# Binding a DUF2321 domain across charged and nonpolar ground

This site asks one small protein to satisfy several kinds of chemistry at once. The target, a DUF2321 domain-containing protein from Micromonosporaceae, presents a glutamate-rich helix, a cysteine-bearing loop, short strands bordered by arginines and a proline-rich N-terminal stretch. A 65-residue helical minibinder must span them while keeping its own fold. Nothing here has been made or assayed, so all structures and binding effects are computed predictions.

Target sequence: MALVRPRFPQHDLIEFKQGFAYYRAAAICRRGHVARSVLTPGDSYPDDSKCVACGALILTGCPSCQMRIRGKRYSQAVLGGSFSRPSFCDCCGAAYPWATKEERIYELENILDEEDMDEADRVFIHDRLRELREAGDLDEKRERQLWTQIRDRSGKFIKSEPVQKIAETLITAAVRNQLSI

Starting binder: MDALKEAKKFKKRFKRTGRPYRLALKKFYKELGYSEEEQEYLDFLIDYNPDATLEFFDELIEALQ

Predicted starting complex, target first:
């Protein structure tokens, strides 16, 4: 296969070899309280570490793929860096436990719109996502029904296995939105 | 694999979120035959130089047409 070769500008290559990273890692509890927006070598969070604010377990990695949680971003445009708590893993796309139902629905809509689906599939999926978004208090049975229908229909047109896993994670986590788990 | 369609999807996702779903993207680059060093550099660019990342996606899409 004839490929476009990535350009290796000398400046960028020097920074790459030196291990420079614009994003740091974060420690965030399962309820979304940020313990650290920048992890340093002295920070230690054993697997059973608890949030001082709420007692929930502290995560330093994605529960699905173990990739670090994106922390503060450093750039020359913003002195001292900037931080926005991520709701989805930048590696595998899985939703973090603190991602809200609205965030999960929005992300799923975008993922599905990026796929090649026919008009009937689009109407079917978006009608059900609209019901999930607009109805305030659906009973658990109806909500589970809607998510199951979305999962089953989307499985027919998502061809990339990693993308299918992302969609399933969003749907599975939404069905299990009880905190006692 | 429809490489052209996949490249367009990755570009669209990157423009929307800054998140390329790195596992899926790494698999895509590997299937296209990029070396580990090329994959590491392209991964580095996502955070360091998003304009260069978008430019690379555009060049890739053009070459795949």
């Amino acid at each position: 296969m004839a490929l476009v070769r990535p350009r290796f500008p000398q400046h960028d290559l020097i920074e790459f070899k030196q291990g420079f990273a614009y994003y740091r890692a974060a420690a965030i509890c399962r309820r979304g309280h940020v313990a650290r927006s920048v992890l340093t070598p002295g920070d230690s969070y054993p697997d059973d570490s608890k949030c001082v604010a709420c007692g929930a377990l502290i995560l330093t990695g994605c529960p699905s793929c173990q990739m670090r949680i994106r922390g503060k971003r450093y750039s020359q445009a913003v002195l001292g860096g900037s931080f926005s708590r991520p709701s989805f893993c930048d590696c595998c796309g899985a939703a973090y436990p603190w991602a809200t139902k609205e965030e999960r629905i929005y992300e799923l809509e975008n993922i599905l719109d990026e796929e090649d689906m026919d008009e009937a599939d689009r109407v079917f999926i978006h009608d059900r996502l609209r019901e999930l978004r607009e109805a305030g208090d659906l009973d658990e049975k109806r909500e589970r029904q809607l998510w199951t229908q979305i999962r089953d229909r989307s499985g027919k047109f998502i061809k990339s296995e990693p993308v299918q896993k992302i969609a399933e994670t969003l749907i599975t986590a939404a069905v299990r939105n009880q905190l006692s788990i | 694999m429809d490489a052209l369609k996949e490249a367009k999807k990755f570009k669209k996702r990157f423009k929307r979120t800054g998140r390329p779903y790195r596992l899926a993207l790494k698999k895509f680059y590997k299937e296209l035959g990029y070396s580990e060093e090329e994959q590491e550099y392209l991964d580095f660019l996502i955070d360091y130089n998003p304009d260069a990342t978008l430019e690379f996606f555009d060049e890739l899409i053009e070459a795949l047409q």

Mutations are always in the binder, and each mutant is built on the best design so far and compared with it.

## The cysteine loop and the acidic helix

The first mutant has isoleucine in place of Leu23, which rests on the target's Cys91 and Cys92, and glutamine in place of Glu40, which touches the target's Phe16. Predicted affinity is essentially unchanged, and the starting design stays. Ile23 keeps the packing but loses a backbone hydrogen bond to Cys91, while Gln40 makes no lasting contact. Rearranging the same aliphatic bulk seems to offer little.

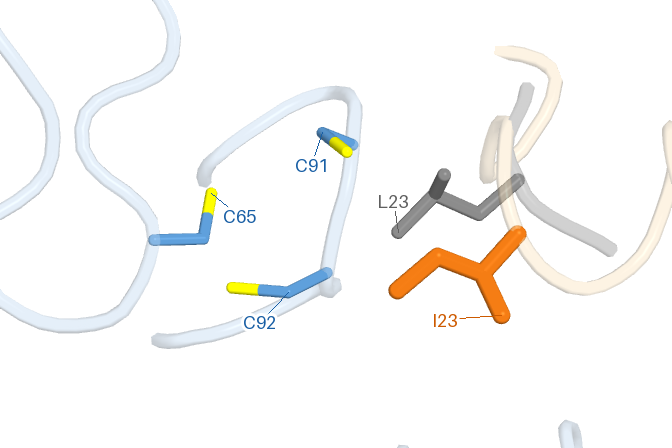
Isoleucine (orange) in place of binder Leu23 (gray), with target Cys65, Cys91 and Cys92 in blue. Dashes in these pictures mark polar contacts in a single prediction; the text counts only contacts that most of the models share.

Next, histidine takes the place of Arg13, which pairs with the target's Glu114 and Glu115, and glutamate that of Leu60, which grazes the target's Val4. Predicted affinity is far lower, and no reliable binding arrangement emerges. Histidine may be too short and weakly charged for the glutamates, or Glu60 may disturb the binder's core.

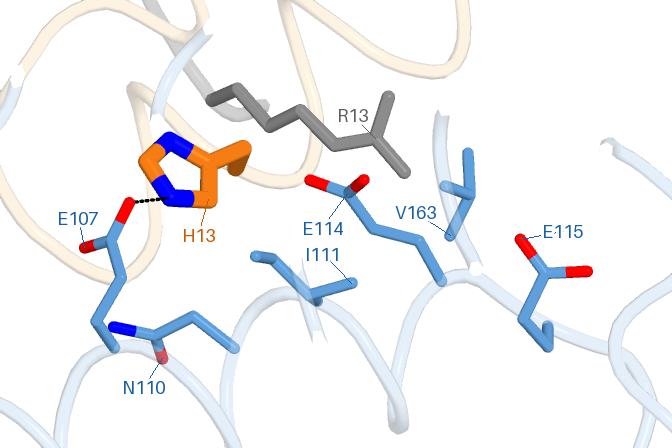
Histidine in place of binder Arg13, near target Glu114 and Glu115.

Binder Arg22 forms a salt bridge with the target's Asp90 but lies near its like-charged Arg68 and Arg70, while binder Glu37 pairs with target Lys17. With phenylalanine in place of Arg22 and arginine in place of Glu37, predicted affinity holds about level, and neither is kept. Phe22 preserves the backbone hydrogen bonds to target Asp90 and Cys91 and packs against Met67; Arg37 finds no partner. New packing and relieved repulsion may offset the lost ion pairs.

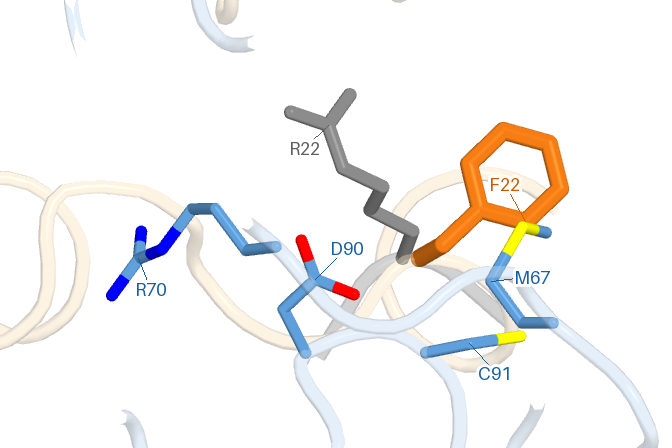
Phenylalanine in place of binder Arg22, with target Met67, Arg70, Asp90 and Cys91.

## The binder's first loop and surrounding helices

One mutant combines histidine in place of Arg19, which touches the target's Phe88 and Asp90 and pairs with its Glu107, with tryptophan in place of Phe44, which lies on the target's Glu15 and Phe16. Predicted affinity increases, and this becomes the best design so far. His19 hydrogen-bonds to target Tyr23 and Arg70, plausibly suiting that arginine better than another cation does. Trp44 retains the packing and adds a hydrogen bond to the backbone of target Phe20. Either mutation could be responsible.

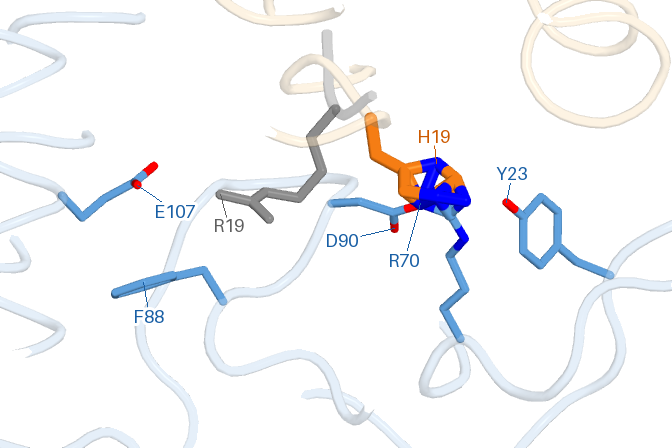
Histidine in place of binder Arg19, with target Tyr23, Arg70, Phe88, Asp90 and Glu107.

Glutamine in place of Arg16, which bridges to the target's Glu107 and Glu114, is tried with phenylalanine in place of Tyr21, which hydrogen-bonds to Glu107 and packs on the target's Gly93, Ile111 and Ile166. The pair is predicted to destabilize the complex. Phe21 keeps the packing but lacks the hydroxyl, and Gln16 disengages. Glu107 thus loses both partners, a likely cost.

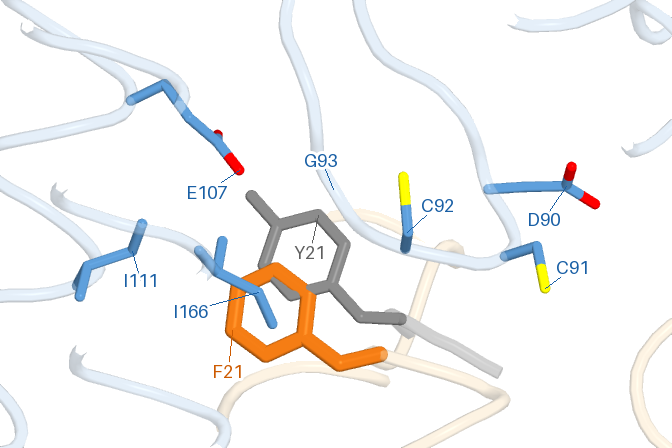
Phenylalanine in place of binder Tyr21, with target Gly93, Glu107, Ile111 and Ile166.

Binder Lys27 and Glu37 form salt bridges with target Glu161 and Lys17, respectively. Glutamine in place of Lys27, together with threonine in place of Glu37, is inferior by the score. Both bridges disappear, and Thr37 only brushes the target's Phe16. Since the earlier Arg37 mutant gives up the Lys17 bridge without a net penalty, suspicion leans toward the loss of Lys27.

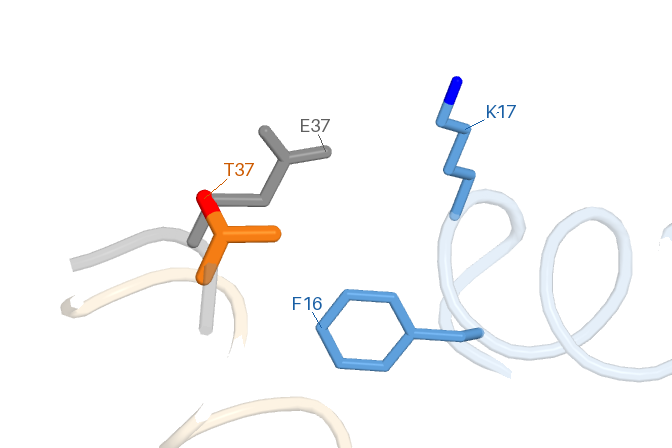
Threonine in place of binder Glu37, beside target Phe16 and Lys17.

Another mutant has histidine in place of Arg16 and methionine in place of Glu37, residues that pair with the target's glutamates and Lys17. Predicted affinity decreases. His16 hydrogen-bonds to target Asn110, Met37 makes only glancing contacts, and binder Arg13 loses its bridge to target Glu114. Less positive charge facing the acidic helix may be the cause.

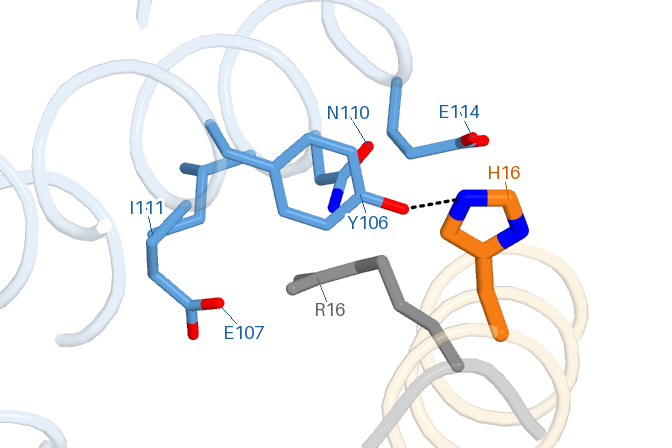
Histidine in place of binder Arg16, with target Glu107, Asn110 and Glu114.

## Helix 2 and the margins of the interface

Isoleucine in place of Lys5, which touches the target's Asp116, accompanies threonine in place of Gly18, a loop residue barely reaching the target's Arg70. Predicted affinity is much lower, with no dependable placement of the binder. Glycine allows backbone angles that threonine resists, so the loop may be strained, although removing a cation near Asp116 could also matter.

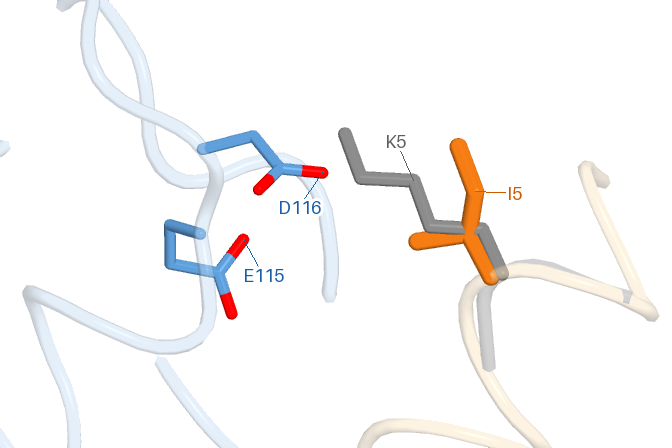
Isoleucine in place of binder Lys5, overlaid on the earlier design's pose near target Glu115 and Asp116.

At the target's N-terminus, binder Leu32 skims Leu3, while binder Tyr34 packs on Leu3 and Val4 and hydrogen-bonds to the Val4 backbone. With isoleucine in place of Leu32 and histidine in place of Tyr34, predicted affinity is lower and the docking is uncertain. A smaller, more polar ring may cover this nonpolar stretch poorly.

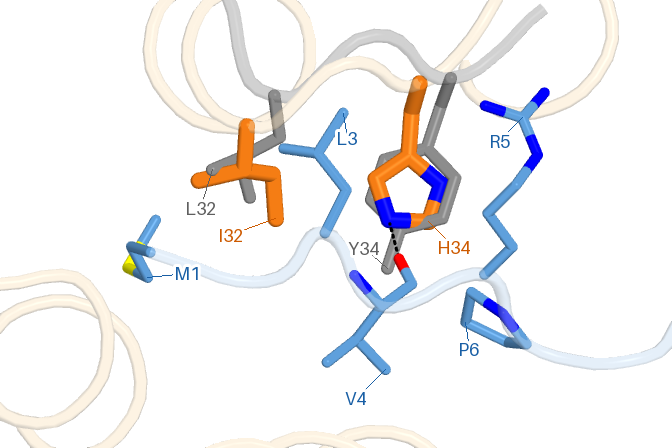
Histidine in place of binder Tyr34 and isoleucine in place of Leu32, near target Leu3, Val4 and Pro6.

The next mutant has lysine in place of Arg16, partner of the target's Glu107 and Glu114, and phenylalanine in place of Leu23, on the target's Cys91 and Cys92. It is far superior by the score and becomes the best design so far. Phe23 keeps the backbone bond to Cys91 and extends its packing to target Cys65 and Met67, whose polarizable sulfurs suit an aromatic ring. Lys16 hydrogen-bonds to target Asn110 and stays cationic but gives up the salt bridges, so those are evidently dispensable here. The ring is the likelier source of the gain, though it is not tested alone.

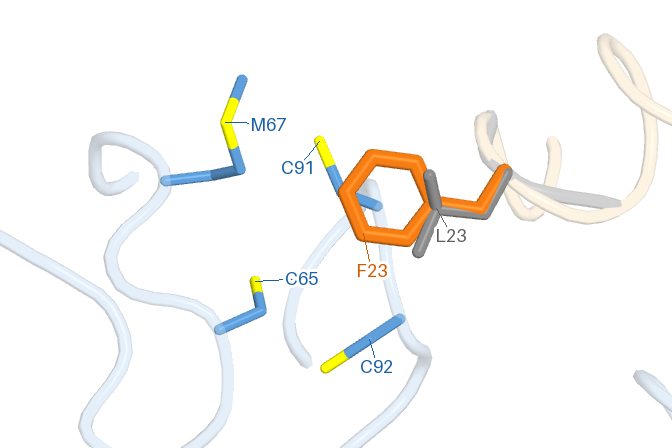
Phenylalanine in place of binder Leu23, with target Cys65, Met67, Cys91 and Cys92.

Serine then goes in place of Leu64, near the binder's C-terminus and without a persistent target contact. Predicted affinity decreases sharply, and the binder has no well-defined position. Interface contacts do not explain this; the leucine may help hold the binder's helices together.

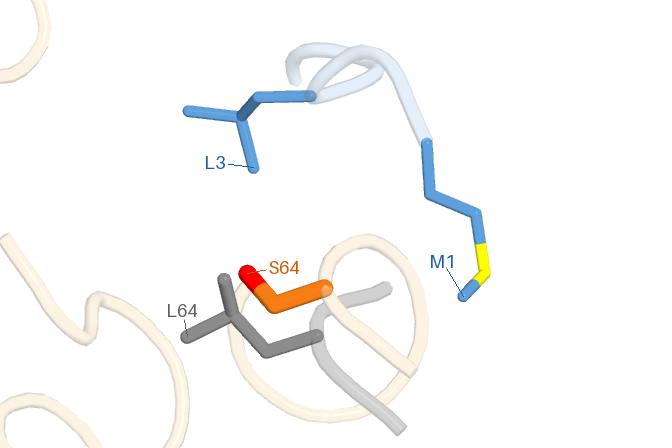
Serine in place of binder Leu64, with target Met1 and Leu3.

## The strand edge and adjoining loops

Binder Asp47, in helix 3, now forms a salt bridge with the target's Arg68. Tryptophan in place of Asp47 is predicted to stabilize the complex, giving a new best design so far. Trp47 lies against target Tyr23, Arg24, Ala25, Arg68, Ile69 and Arg70, and hydrogen-bonds to Asp90 and, backbone to backbone, to Tyr23. The binder shifts, bringing its Thr17 and Gly18 backbone into hydrogen bonds with Arg70. A broad indole among arginines probably buries more surface than the aspartate could.

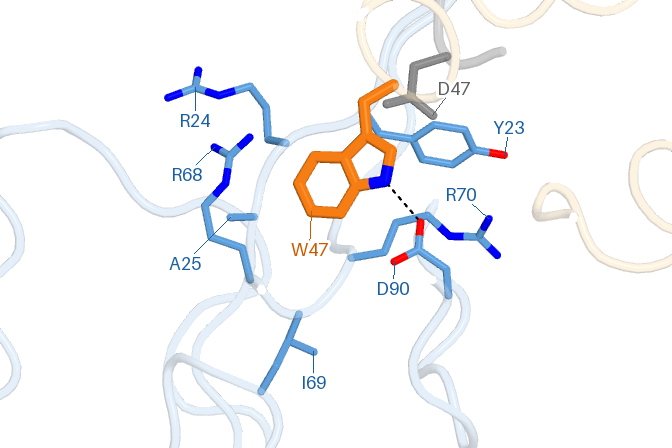
Tryptophan in place of binder Asp47, with target Tyr23, Arg24, Ala25, Arg68, Ile69, Arg70 and Asp90.

Lysine in place of Arg22, which holds the target's Asp90 and Cys91, is paired with leucine in place of Asn49, which hydrogen-bonds to the target's His11 and touches its Phe20. Predicted affinity is far lower, and no convincing complex is modelled. Lysine keeps the charge, and phenylalanine was tolerated earlier, so the loss of a flat side chain or of the asparagine's hydrogen bond is a likelier explanation.

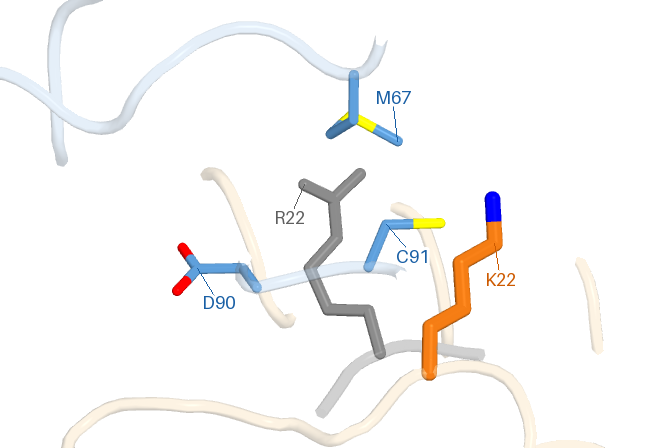
Lysine in place of binder Arg22, with target Met67, Asp90 and Cys91.

Glutamine in place of the same Arg22 comes with isoleucine in place of Tyr48, which hydrogen-bonds to the target's Arg68. These mutations are predicted to destabilize the complex severely, again leaving its geometry unresolved. Position 22 may need a large planar group, but losing the tyrosine could equally be responsible.

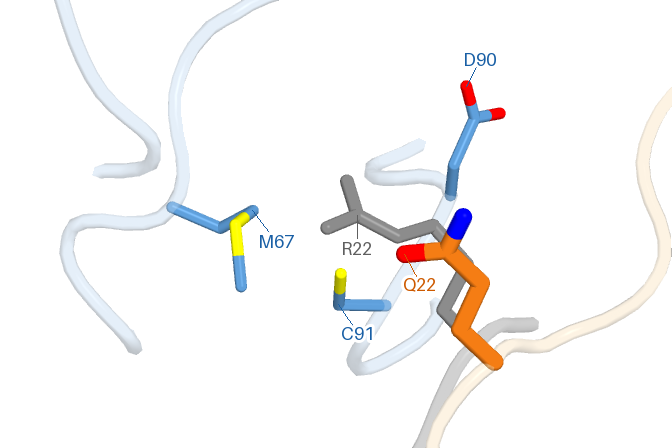
Glutamine in place of binder Arg22, with target Met67, Asp90 and Cys91.

Binder Ala24 sits on the target's Pro162, and binder Phe56 on its Pro6 and Pro9. A mutant with valine in place of Ala24 and isoleucine in place of Phe56 is inferior by the score. Val24 still meets Pro162, but Ile56 loses the prolines, and the binder shifts, breaking Arg13's bridge to target Glu114. Prolines stack well on aromatic rings, which may explain the decline, as may crowding by valine.

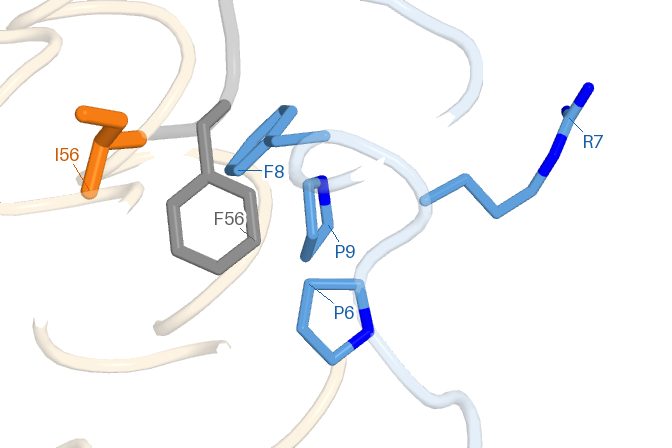
Isoleucine in place of binder Phe56, with target Pro6, Arg7, Phe8 and Pro9.

Asparagine is put in place of Tyr21, which packs on the target's Gly93, Ile111 and Ile166 and hydrogen-bonds to its Glu107 and the Asp90 backbone. Predicted affinity decreases steeply. Asn21 hardly reaches the target, and binder Lys9 and Arg13 lose hold of target Glu114. The tyrosine apparently anchors this region, and a short amide can replace neither its ring nor its reach.

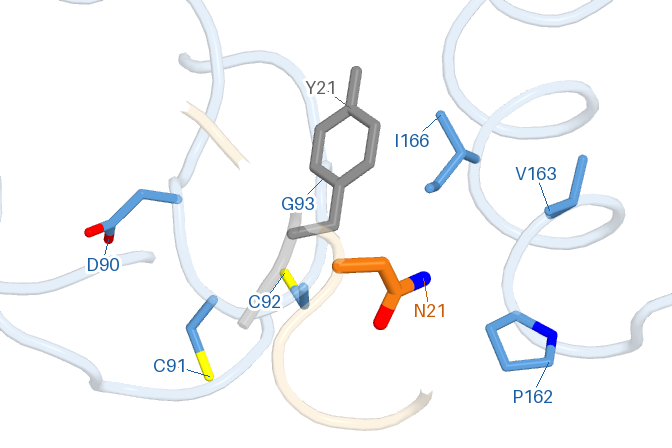
Asparagine in place of binder Tyr21, with target Asp90, Cys91, Cys92, Gly93 and Ile166.

## What the site asks of a binder

The best design overall carries Lys16, His19, Phe23, Trp44 and Trp47. Its predicted affinity is far higher than that of the starting binder, and its interface is modelled with confidence.

Final binder: MDALKEAKKFKKRFKKTGHPYRFALKKFYKELGYSEEEQEYLDWLIWYNPDATLEFFDELIEALQ

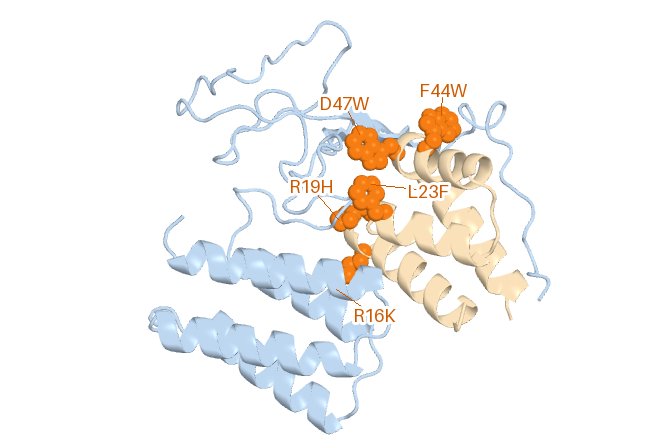
The final complex, with the target pale blue, the binder pale orange and side chains that differ from the start as orange spheres.

The predictions favor aromatic anchors on the binder: tyrosine at 21, between the target's isoleucines and Glu107; tryptophan at 47, against its strand and arginines; and phenylalanine at 23, on its sulfur-rich patch. Single mutations support the first two, while the third rests on a paired change. Backbone hydrogen bonds from binder residues 21 to 23 fasten the target's Asp90 and Cys91. His19 and Trp44 arrive together, and Trp44 has no steady target contact in the final model.

With less certainty, the predictions favor cations at binder positions 5, 13, 16 and 27 facing acidic surfaces, a large planar side chain at 22, and aromatic rings at 34 and 56 along the target's N-terminal stretch. They argue against shrinking the anchors, removing Gly18 or the hydrogen bonds of Tyr48 and Asn49 without separate tests, and putting polar residues at Leu60 or Leu64, which may support the binder's own fold.